# Nanobody variants against a bacterial PF04002 family protein

The target is a bacterial PF04002 family protein: MFMVLYLDNQHRLLESETLFAGSVNHVQVHSREVVKSALRFNAAAVVLAHNHPSGDPEPSQCDRNITGRLKEALELVDVKTLDHLVVGRDGIVSFAERGWL

The starting nanobody is: QVQLVESGGGLVQAGGSLRLSCAASGFTSRNSLTAWFRRAPGKEREFVAYILSAIGSTEYTDSVKGRFTISRDHAKNTVSLQMNSLRPEDTAVYYCAKAMYRGDRPYQYWGQGTRVTVSA

In silico complex, binder last:
């Protein structure tokens, strides 16, 4: 499951959306739709979250590519991508902690 | 600074129930992710369940679906794991972990663990 949390300037939750349920390997994430939602909700920032409960605990290259595409699109409309949290088999990985954002 | 304390572990017969709690103290954020992991004797730590505190969205590993329920109590700043229909293979030390933000900076915290033993 891949989710977006839309936050205000005080990082309080405005809304959430599930982008897809299942593997990210071959799913096209439509950044246009995330941007439309961010503007509709009047978001200032987003947090991305998804899980690998039975798979490789390390974020995939697809995870990093999707995050980068979303971050670039949201920056154009002044929406900050604060982090991407991945819950793996044996722990939680933060993209921001890894320096990938 | 922030401390996580697990409680509620113990010895129970197969088919029984336990409710684990993860209490957070110190500074915390409403926009957090809390997860339970477990380590059975001689095995690697494995994911059990998580909850996104802001919206209450949950996910579970397949082997516990329908038996375990993760929930939150904002007023008490706790996350609970209700474990029903317990089996001997659920025997493990259960850990809670919390990812949260202070401003834009992420932090992760882990509890010390609480032991659950399920006897046949």
């Amino acid at each position: 499951m891949f989710m977006v949390l839309y936050l205000d300037n005080q990082h309080r939750l405005l809304e959430s959306e599930t982008l897809f349920a299942g593997s990210v390997n071959h799913v096209q994430v439509h950044s246009r739709e995330v941007v439309k939602s961010a503007l509709r909700f009047n978001a200032a920032a987003v947090v991305l979250a998804h899980n690998h409960p039975s798979g490789d605990p390390e974020p995939s290259q697809c995870d990093r590519n999707i995050t980068g595409r979303l971050k670039e699109a949201l920056e154009l409309v002044d929406v900050k991508t604060l982090d991407h949290l991945v819950v793996g088999r044996d722990g939680i990985v933060s993209f921001a902690e890894r320096g990938w954002l | 600074q922030v401390q996580l304390v697990e409680s509620g572990g113990g010895l129970v017969q197969a088919g029984g129930s336990l409710r684990l709690s993860c209490a957070a103290s110190g500074f915390t954020s409403r926009n957090s992710l809390t997860a339970w992991f477990r380590r059975a004797p001689g095995k690697e730590r494995e994911f059990v369940a998580y909850i996104l505190s802001a919206i209450g969205s949950t996910e579970y590993t397949d082997s516990v679906k329908g038996r375990f329920t993760i929930s939150r109590d904002h007023a008490k700043n706790t996350v609970s794991l209700q474990m029903n229909s317990l089996r001997p293979e659920d025997t493990a030390v259960y850990y809670c972990a919390k990812a949260m933000y202070r401003g834009d900076r992420p932090y992760q915290y882990w509890g010390q663990g609480t032991r659950v033993t399920v006897s046949a």

All structures and binding effects here are computed rather than measured.

## 1. Asparagine 31 to isoleucine

When introduced into this binder, asparagine 31 to isoleucine is predicted to impair binding severely. In CDR1, Asn31 hydrogen-bonds to the backbone of target His11, which an isoleucine side chain cannot do. The variant has no reliable docked structure, so the cause stays uncertain.

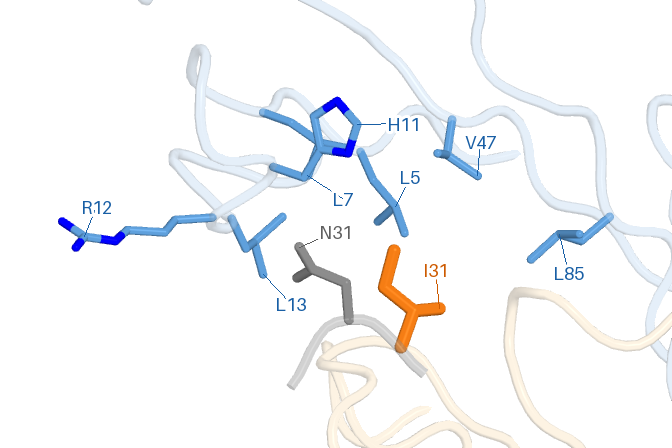
Asparagine 31 (gray) to isoleucine (orange), with target residues including Leu7 and His11 in blue. Only one of the repeated predictions is pictured each time, with dashes for its possible hydrogen bonds; the text follows the consensus of the predictions, so the two can differ.

## 2. Isoleucine 55 to serine

Checked in silico, isoleucine 55 to serine looks like an upgrade. Ile55 in CDR2 rests against target Met3, Leu5, Leu13 and Ser16, while serine only grazes the last three. Binder Ala35 also gains contact with target Ile92, so a smaller residue may let the nanobody settle better. This variant becomes the parent sequence.

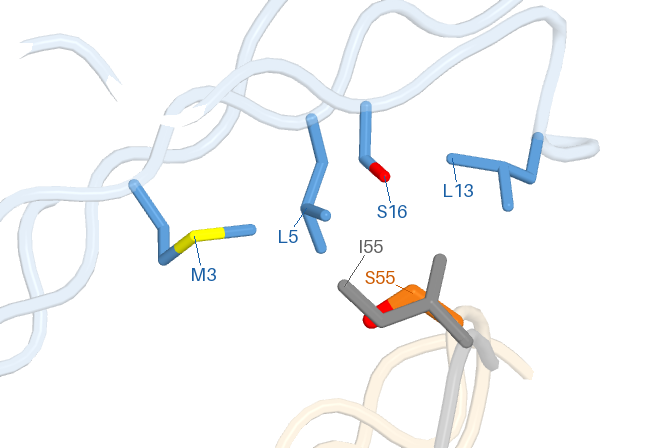
Isoleucine 55 to serine, beside target Met3, Leu5, Leu13 and Ser16.

## 3. Leucine 52 to isoleucine

For leucine 52 to isoleucine, the predicted verdict is strongly unfavorable. Leu52 in CDR2 sits against target Ala49, whereas isoleucine only brushes Met3, Leu5 and Ala49. The two side chains are the same size, which suggests that branching near the backbone fits this hydrophobic patch poorly.

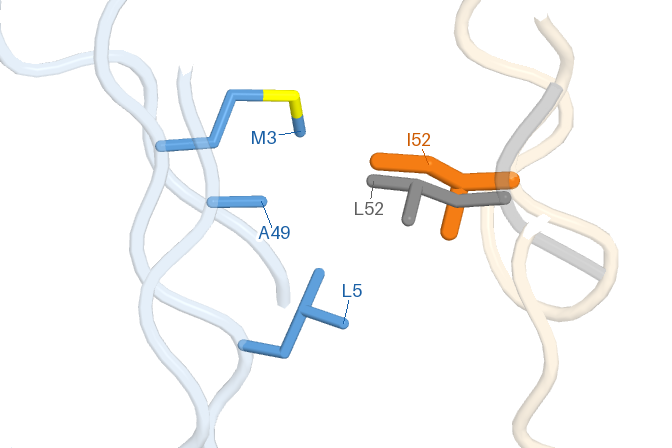
Leucine 52 to isoleucine, beside target Met3, Leu5 and Ala49.

## 4. Serine 55 to histidine

Introducing serine 55 to histidine sharply impairs predicted binding. Ser55 lightly touches target Met3, Leu5, Leu13 and Ser16, and the histidine variant cannot be placed with confidence. As with isoleucine, the extra bulk may be unwelcome here.

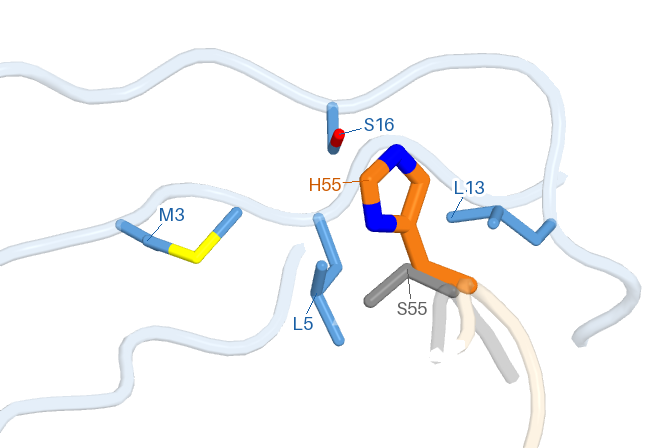
Serine 55 to histidine, beside target Met3, Leu5, Leu13 and Ser16.

## 5. Aspartate 104 to tryptophan and glutamine 108 to tryptophan

In silico, aspartate 104 to tryptophan with glutamine 108 to tryptophan looks like a major downgrade. In CDR3, Asp104 forms a salt bridge with target Lys80, and Gln108 hydrogen-bonds to the backbone of target Ile92. No dependable complex emerges. Losing these polar contacts could explain that, but neither mutation can be singled out.

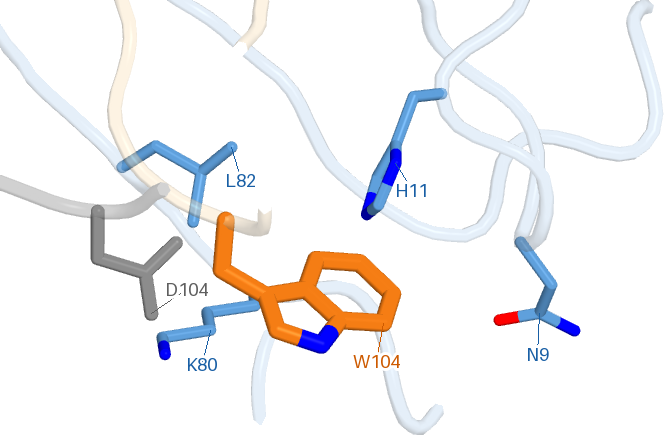
Aspartate 104 to tryptophan, near target His11, Lys80 and Leu82.

## 6. Alanine 99 to valine

Looking at alanine 99 to valine, the computed verdict is favorable. Ala99 in CDR3 contacts target Ile92, and valine reaches Leu85 as well, probably filling space over these hydrophobic strand residues. Elsewhere, binder Asp104 gains contact with target Leu82, while binder Leu33 and Ala35 lose their packing against Ile92. Val99 joins Ser55 in the parent sequence.

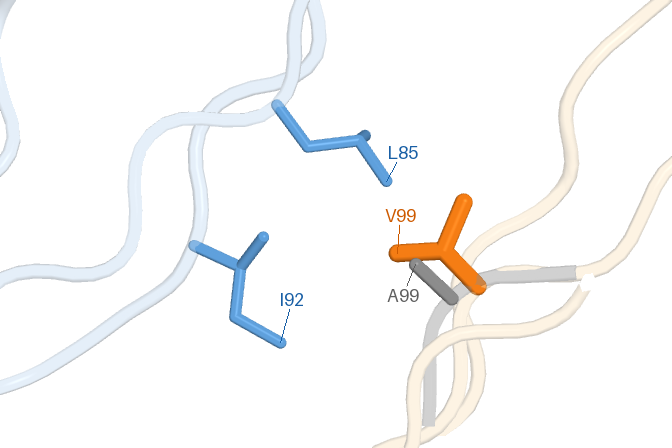
Alanine 99 to valine, beside target Leu85 and Ile92.

## 7. Proline 106 to tyrosine

In this binder, proline 106 to tyrosine is expected to weaken binding greatly. Pro106 in CDR3 lies against Ala96 and Glu97 on a target helix, and the variant finds no convincing binding mode. Proline may hold the loop in shape, or tyrosine may simply be too large.

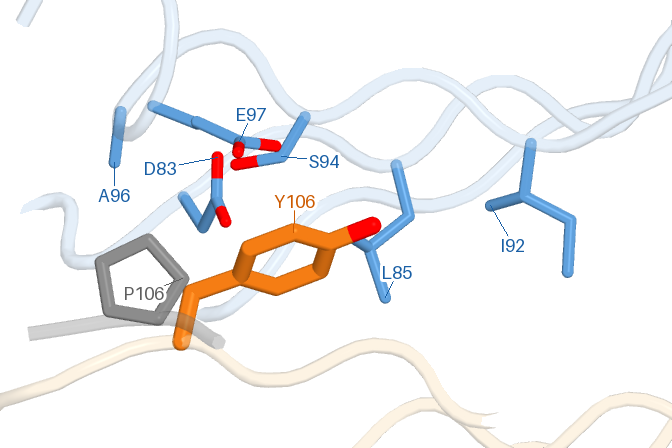
Proline 106 to tyrosine, near target Ser94, Ala96 and Glu97.

## 8. Aspartate 104 to methionine and proline 106 to phenylalanine

Modelled together, aspartate 104 to methionine and proline 106 to phenylalanine look like a steep downgrade. Methionine cannot keep the salt bridge to target Lys80, and another aromatic ring replaces the proline facing target Ala96 and Glu97. With no trustworthy structure, either or both could be responsible.

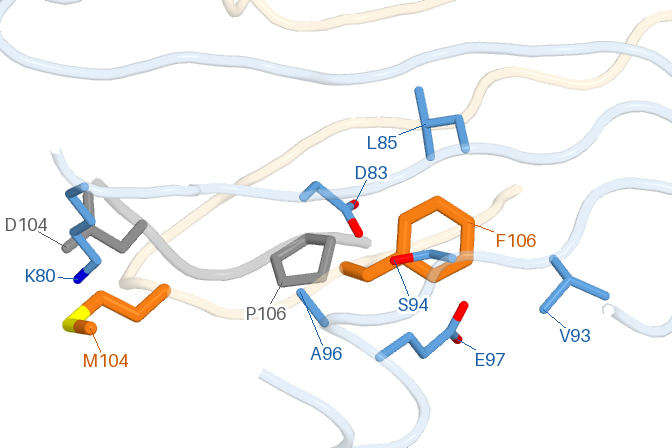
Aspartate 104 to methionine and proline 106 to phenylalanine, overlaid on the parent pose near target Lys80, Ala96 and Glu97.

## 9. Arginine 30 to asparagine and serine 55 to arginine

For arginine 30 to asparagine plus serine 55 to arginine, the predicted verdict is very unfavorable. Arg30 in CDR1 leans on target Arg12 despite their like charges. Asn30 only skims target Leu13, and Arg55 hardly reaches target Glu15 and Ser16.

Binder Tyr50, Tyr101 and Gly103 gain contacts with target Met3, Val47 and His11, respectively, so the contacts do not readily explain the drop. Bulk at 55 is a plausible cause, though it is not isolated.

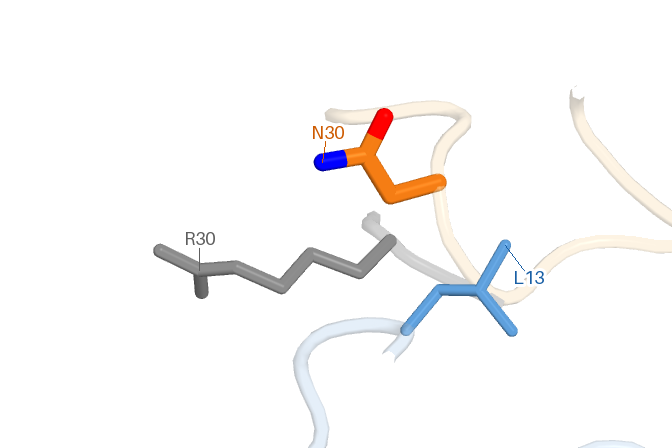
Arginine 30 to asparagine near target Leu13, with the parent binder overlaid on the new pose.

## 10. Glutamate 59 to glutamine and proline 106 to tyrosine

Introducing glutamate 59 to glutamine with proline 106 to tyrosine badly impairs modelled binding. Glu59 in CDR2 has only marginal contact with target Met1 and Asn51, and the variant's placement is unresolved. Tyr106 is already very damaging alone, and Gln59 does not rescue it.

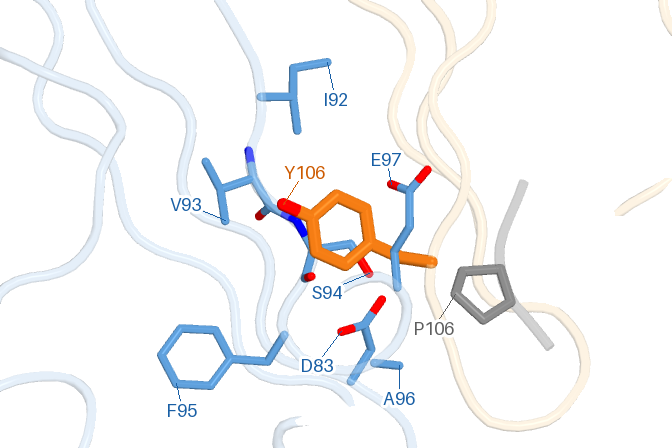
Proline 106 to tyrosine, overlaid on the parent pose near target Ala96 and Glu97.

## 11. Asparagine 31 to leucine and tyrosine 101 to asparagine

Checked computationally, asparagine 31 to leucine with tyrosine 101 to asparagine looks like a large downgrade. Asn31 touches target Leu7 and bonds to the His11 backbone, while Tyr101 in CDR3 both rests against and hydrogen-bonds to target Asp83. Asparagine may be too short to replace that tyrosine, but the variant docks unreliably and the two effects cannot be separated.

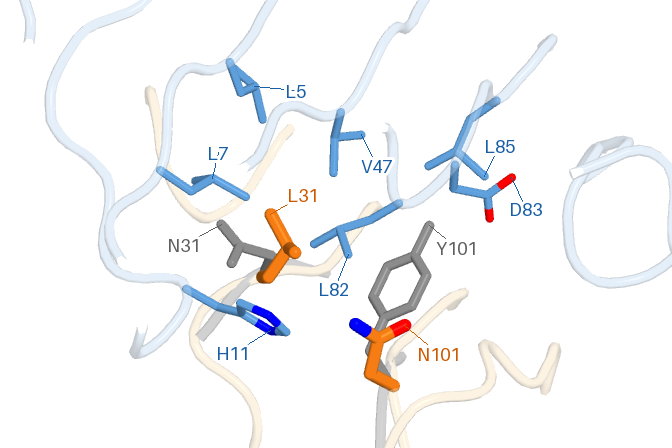
Asparagine 31 to leucine and tyrosine 101 to asparagine, near target Leu7, His11 and Asp83.

## 12. Alanine 35 to leucine

Looking at alanine 35 to leucine, the computed verdict is heavily unfavorable. Ala35, at the end of CDR1, just reaches target Ile92. Leucine yields no credible complex, perhaps because there is little room for it.

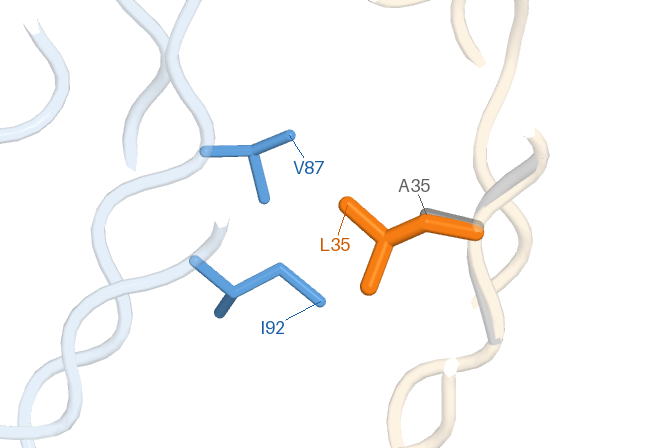
Alanine 35 to leucine, overlaid on the parent pose near target Val87 and Ile92.

## 13. Asparagine 31 to isoleucine and serine 57 to tyrosine

When introduced together, asparagine 31 to isoleucine and serine 57 to tyrosine improve predicted binding. Ile31 keeps contact with target Leu7 but gives up the bond to His11, and Tyr57 in CDR2 meets target Met3, as serine does. Binder Arg30 gains contact with target His11 and a hydrogen bond to the Gln10 backbone.

Ile31 fares very poorly in variant 1, so context matters. The difference could come from Tyr57, or from the inherited Ser55 and Val99. Both mutations enter the parent sequence.

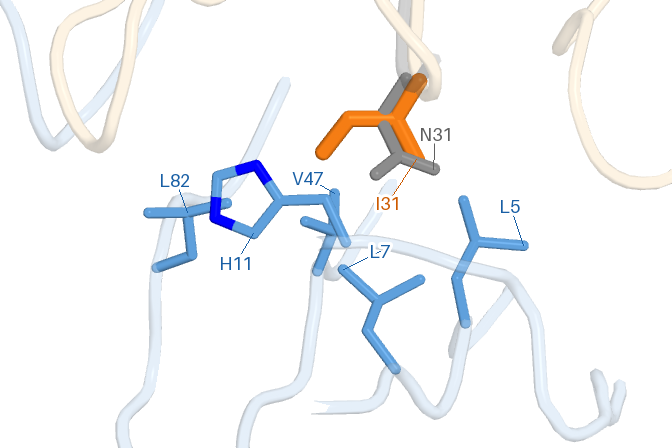
Asparagine 31 to isoleucine, near target Leu5, Leu7 and His11.

## 14. Tyrosine 50 to leucine

In silico, tyrosine 50 to leucine looks like a wash. Either CDR2 residue contacts target Asn51 and Val87, suggesting that the aromatic ring is dispensable. Binder Glu59 adds a hydrogen bond to Asn51 without clear benefit, and the parent sequence keeps Tyr50.

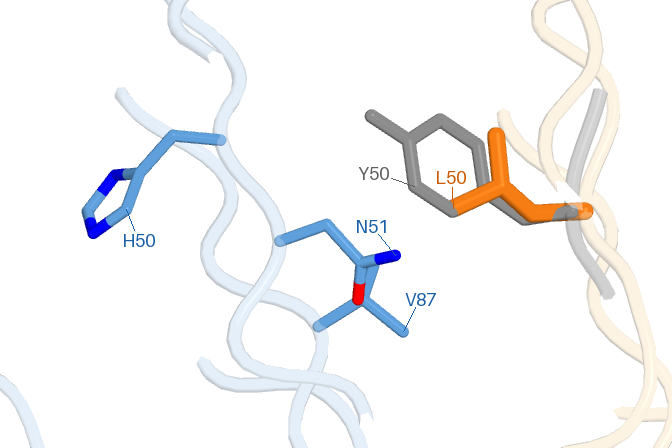
Tyrosine 50 to leucine, beside target His50, Asn51 and Val87.

## 15. Tyrosine 50 to leucine and proline 106 to leucine

For tyrosine 50 to leucine with proline 106 to leucine, the predicted verdict is strongly unfavorable. The variant has no well-defined placement. Since Leu50 alone is neutral, the likely cause is replacing the proline that lies against target Ala96 and Glu97.

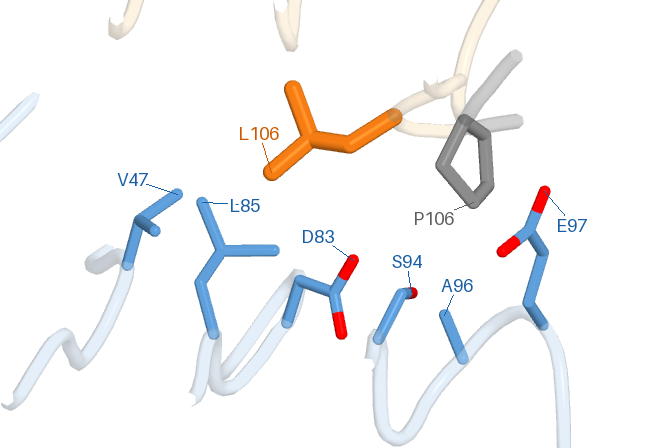
Proline 106 to leucine, near target Leu85, Ala96 and Glu97.

## 16. Isoleucine 31 to valine and tyrosine 57 to phenylalanine

Introducing isoleucine 31 to valine with tyrosine 57 to phenylalanine has essentially no effect on predicted binding. Val31 still meets target Leu7, and Phe57 touches target Met1 as well as Met3. Binder Glu59 trades packing for a hydrogen bond at target Asn51, while binder Asp104 loses a hydrogen bond to target His11. The parent sequence stays.

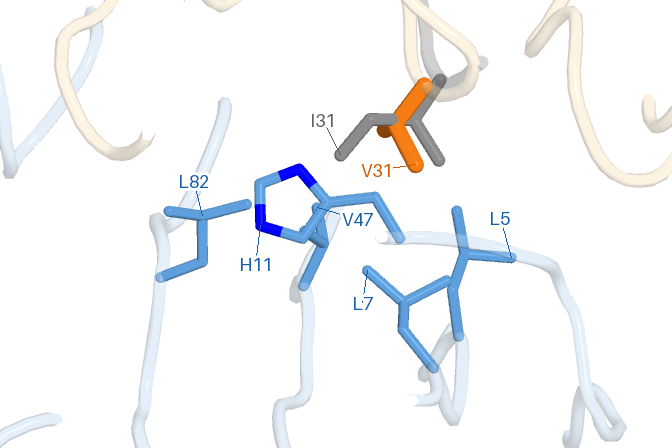
Isoleucine 31 to valine, near target Leu5, Leu7 and His11.

## 17. Tyrosine 57 to tryptophan

Checked in silico, tyrosine 57 to tryptophan looks about even. The larger ring extends from target Met3 to Met1 and Thr18, but the added contact brings no clear gain, so Tyr57 stays.

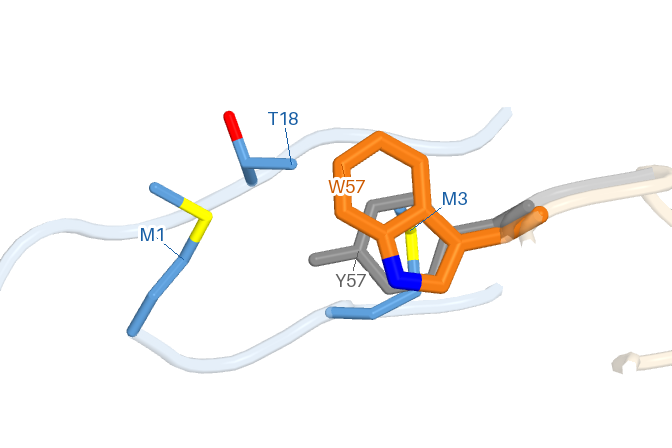
Tyrosine 57 to tryptophan, beside target Met1, Met3 and Thr18.

## What this target wants from a binder

The best design is variant 13, which carries Ile31, Ser55, Tyr57 and Val99 and is predicted to bind far better than the start: QVQLVESGGGLVQAGGSLRLSCAASGFTSRISLTAWFRRAPGKEREFVAYILSASGYTEYTDSVKGRFTISRDHAKNTVSLQMNSLRPEDTAVYYCAKVMYRGDRPYQYWGQGTRVTVSA

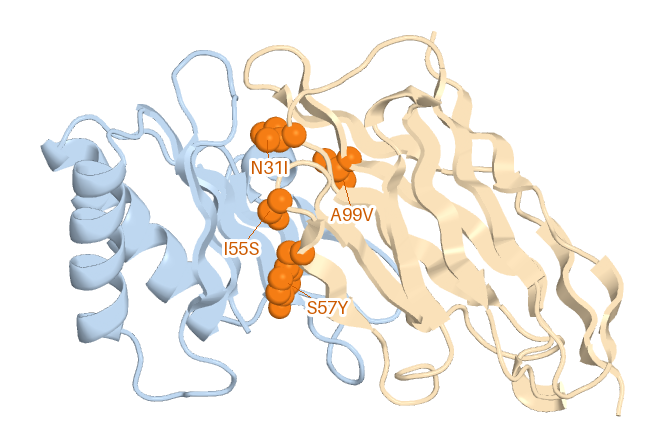
The final complex, with the target pale blue, the binder pale orange and the side chains that differ from the start as orange spheres.

The predictions favor close-fitting hydrophobic side chains over the target's strands: binder Val99 on Leu85 and Ile92, and binder Leu52 on Met3 and Ala49. Binder Leu33, Phe37, Arg45, Phe47 and Trp110 also contact the target between Leu85 and Ile92, though no variant tests them.

In CDR3, they favor keeping Pro106 against the target helix. The polar links from binder Tyr101, Asp104 and Gln108 to target Asp83, Lys80 and the Ile92 backbone also look worth keeping, although that evidence comes only from double mutations.

In the final background, the binder tolerates tyrosine or leucine at 50, tyrosine or tryptophan at 57, and Val31 paired with Phe57. The predictions favor small residues at 35 and 55, and argue against bulk there, isoleucine at 52, and leucine or aromatic rings at 106.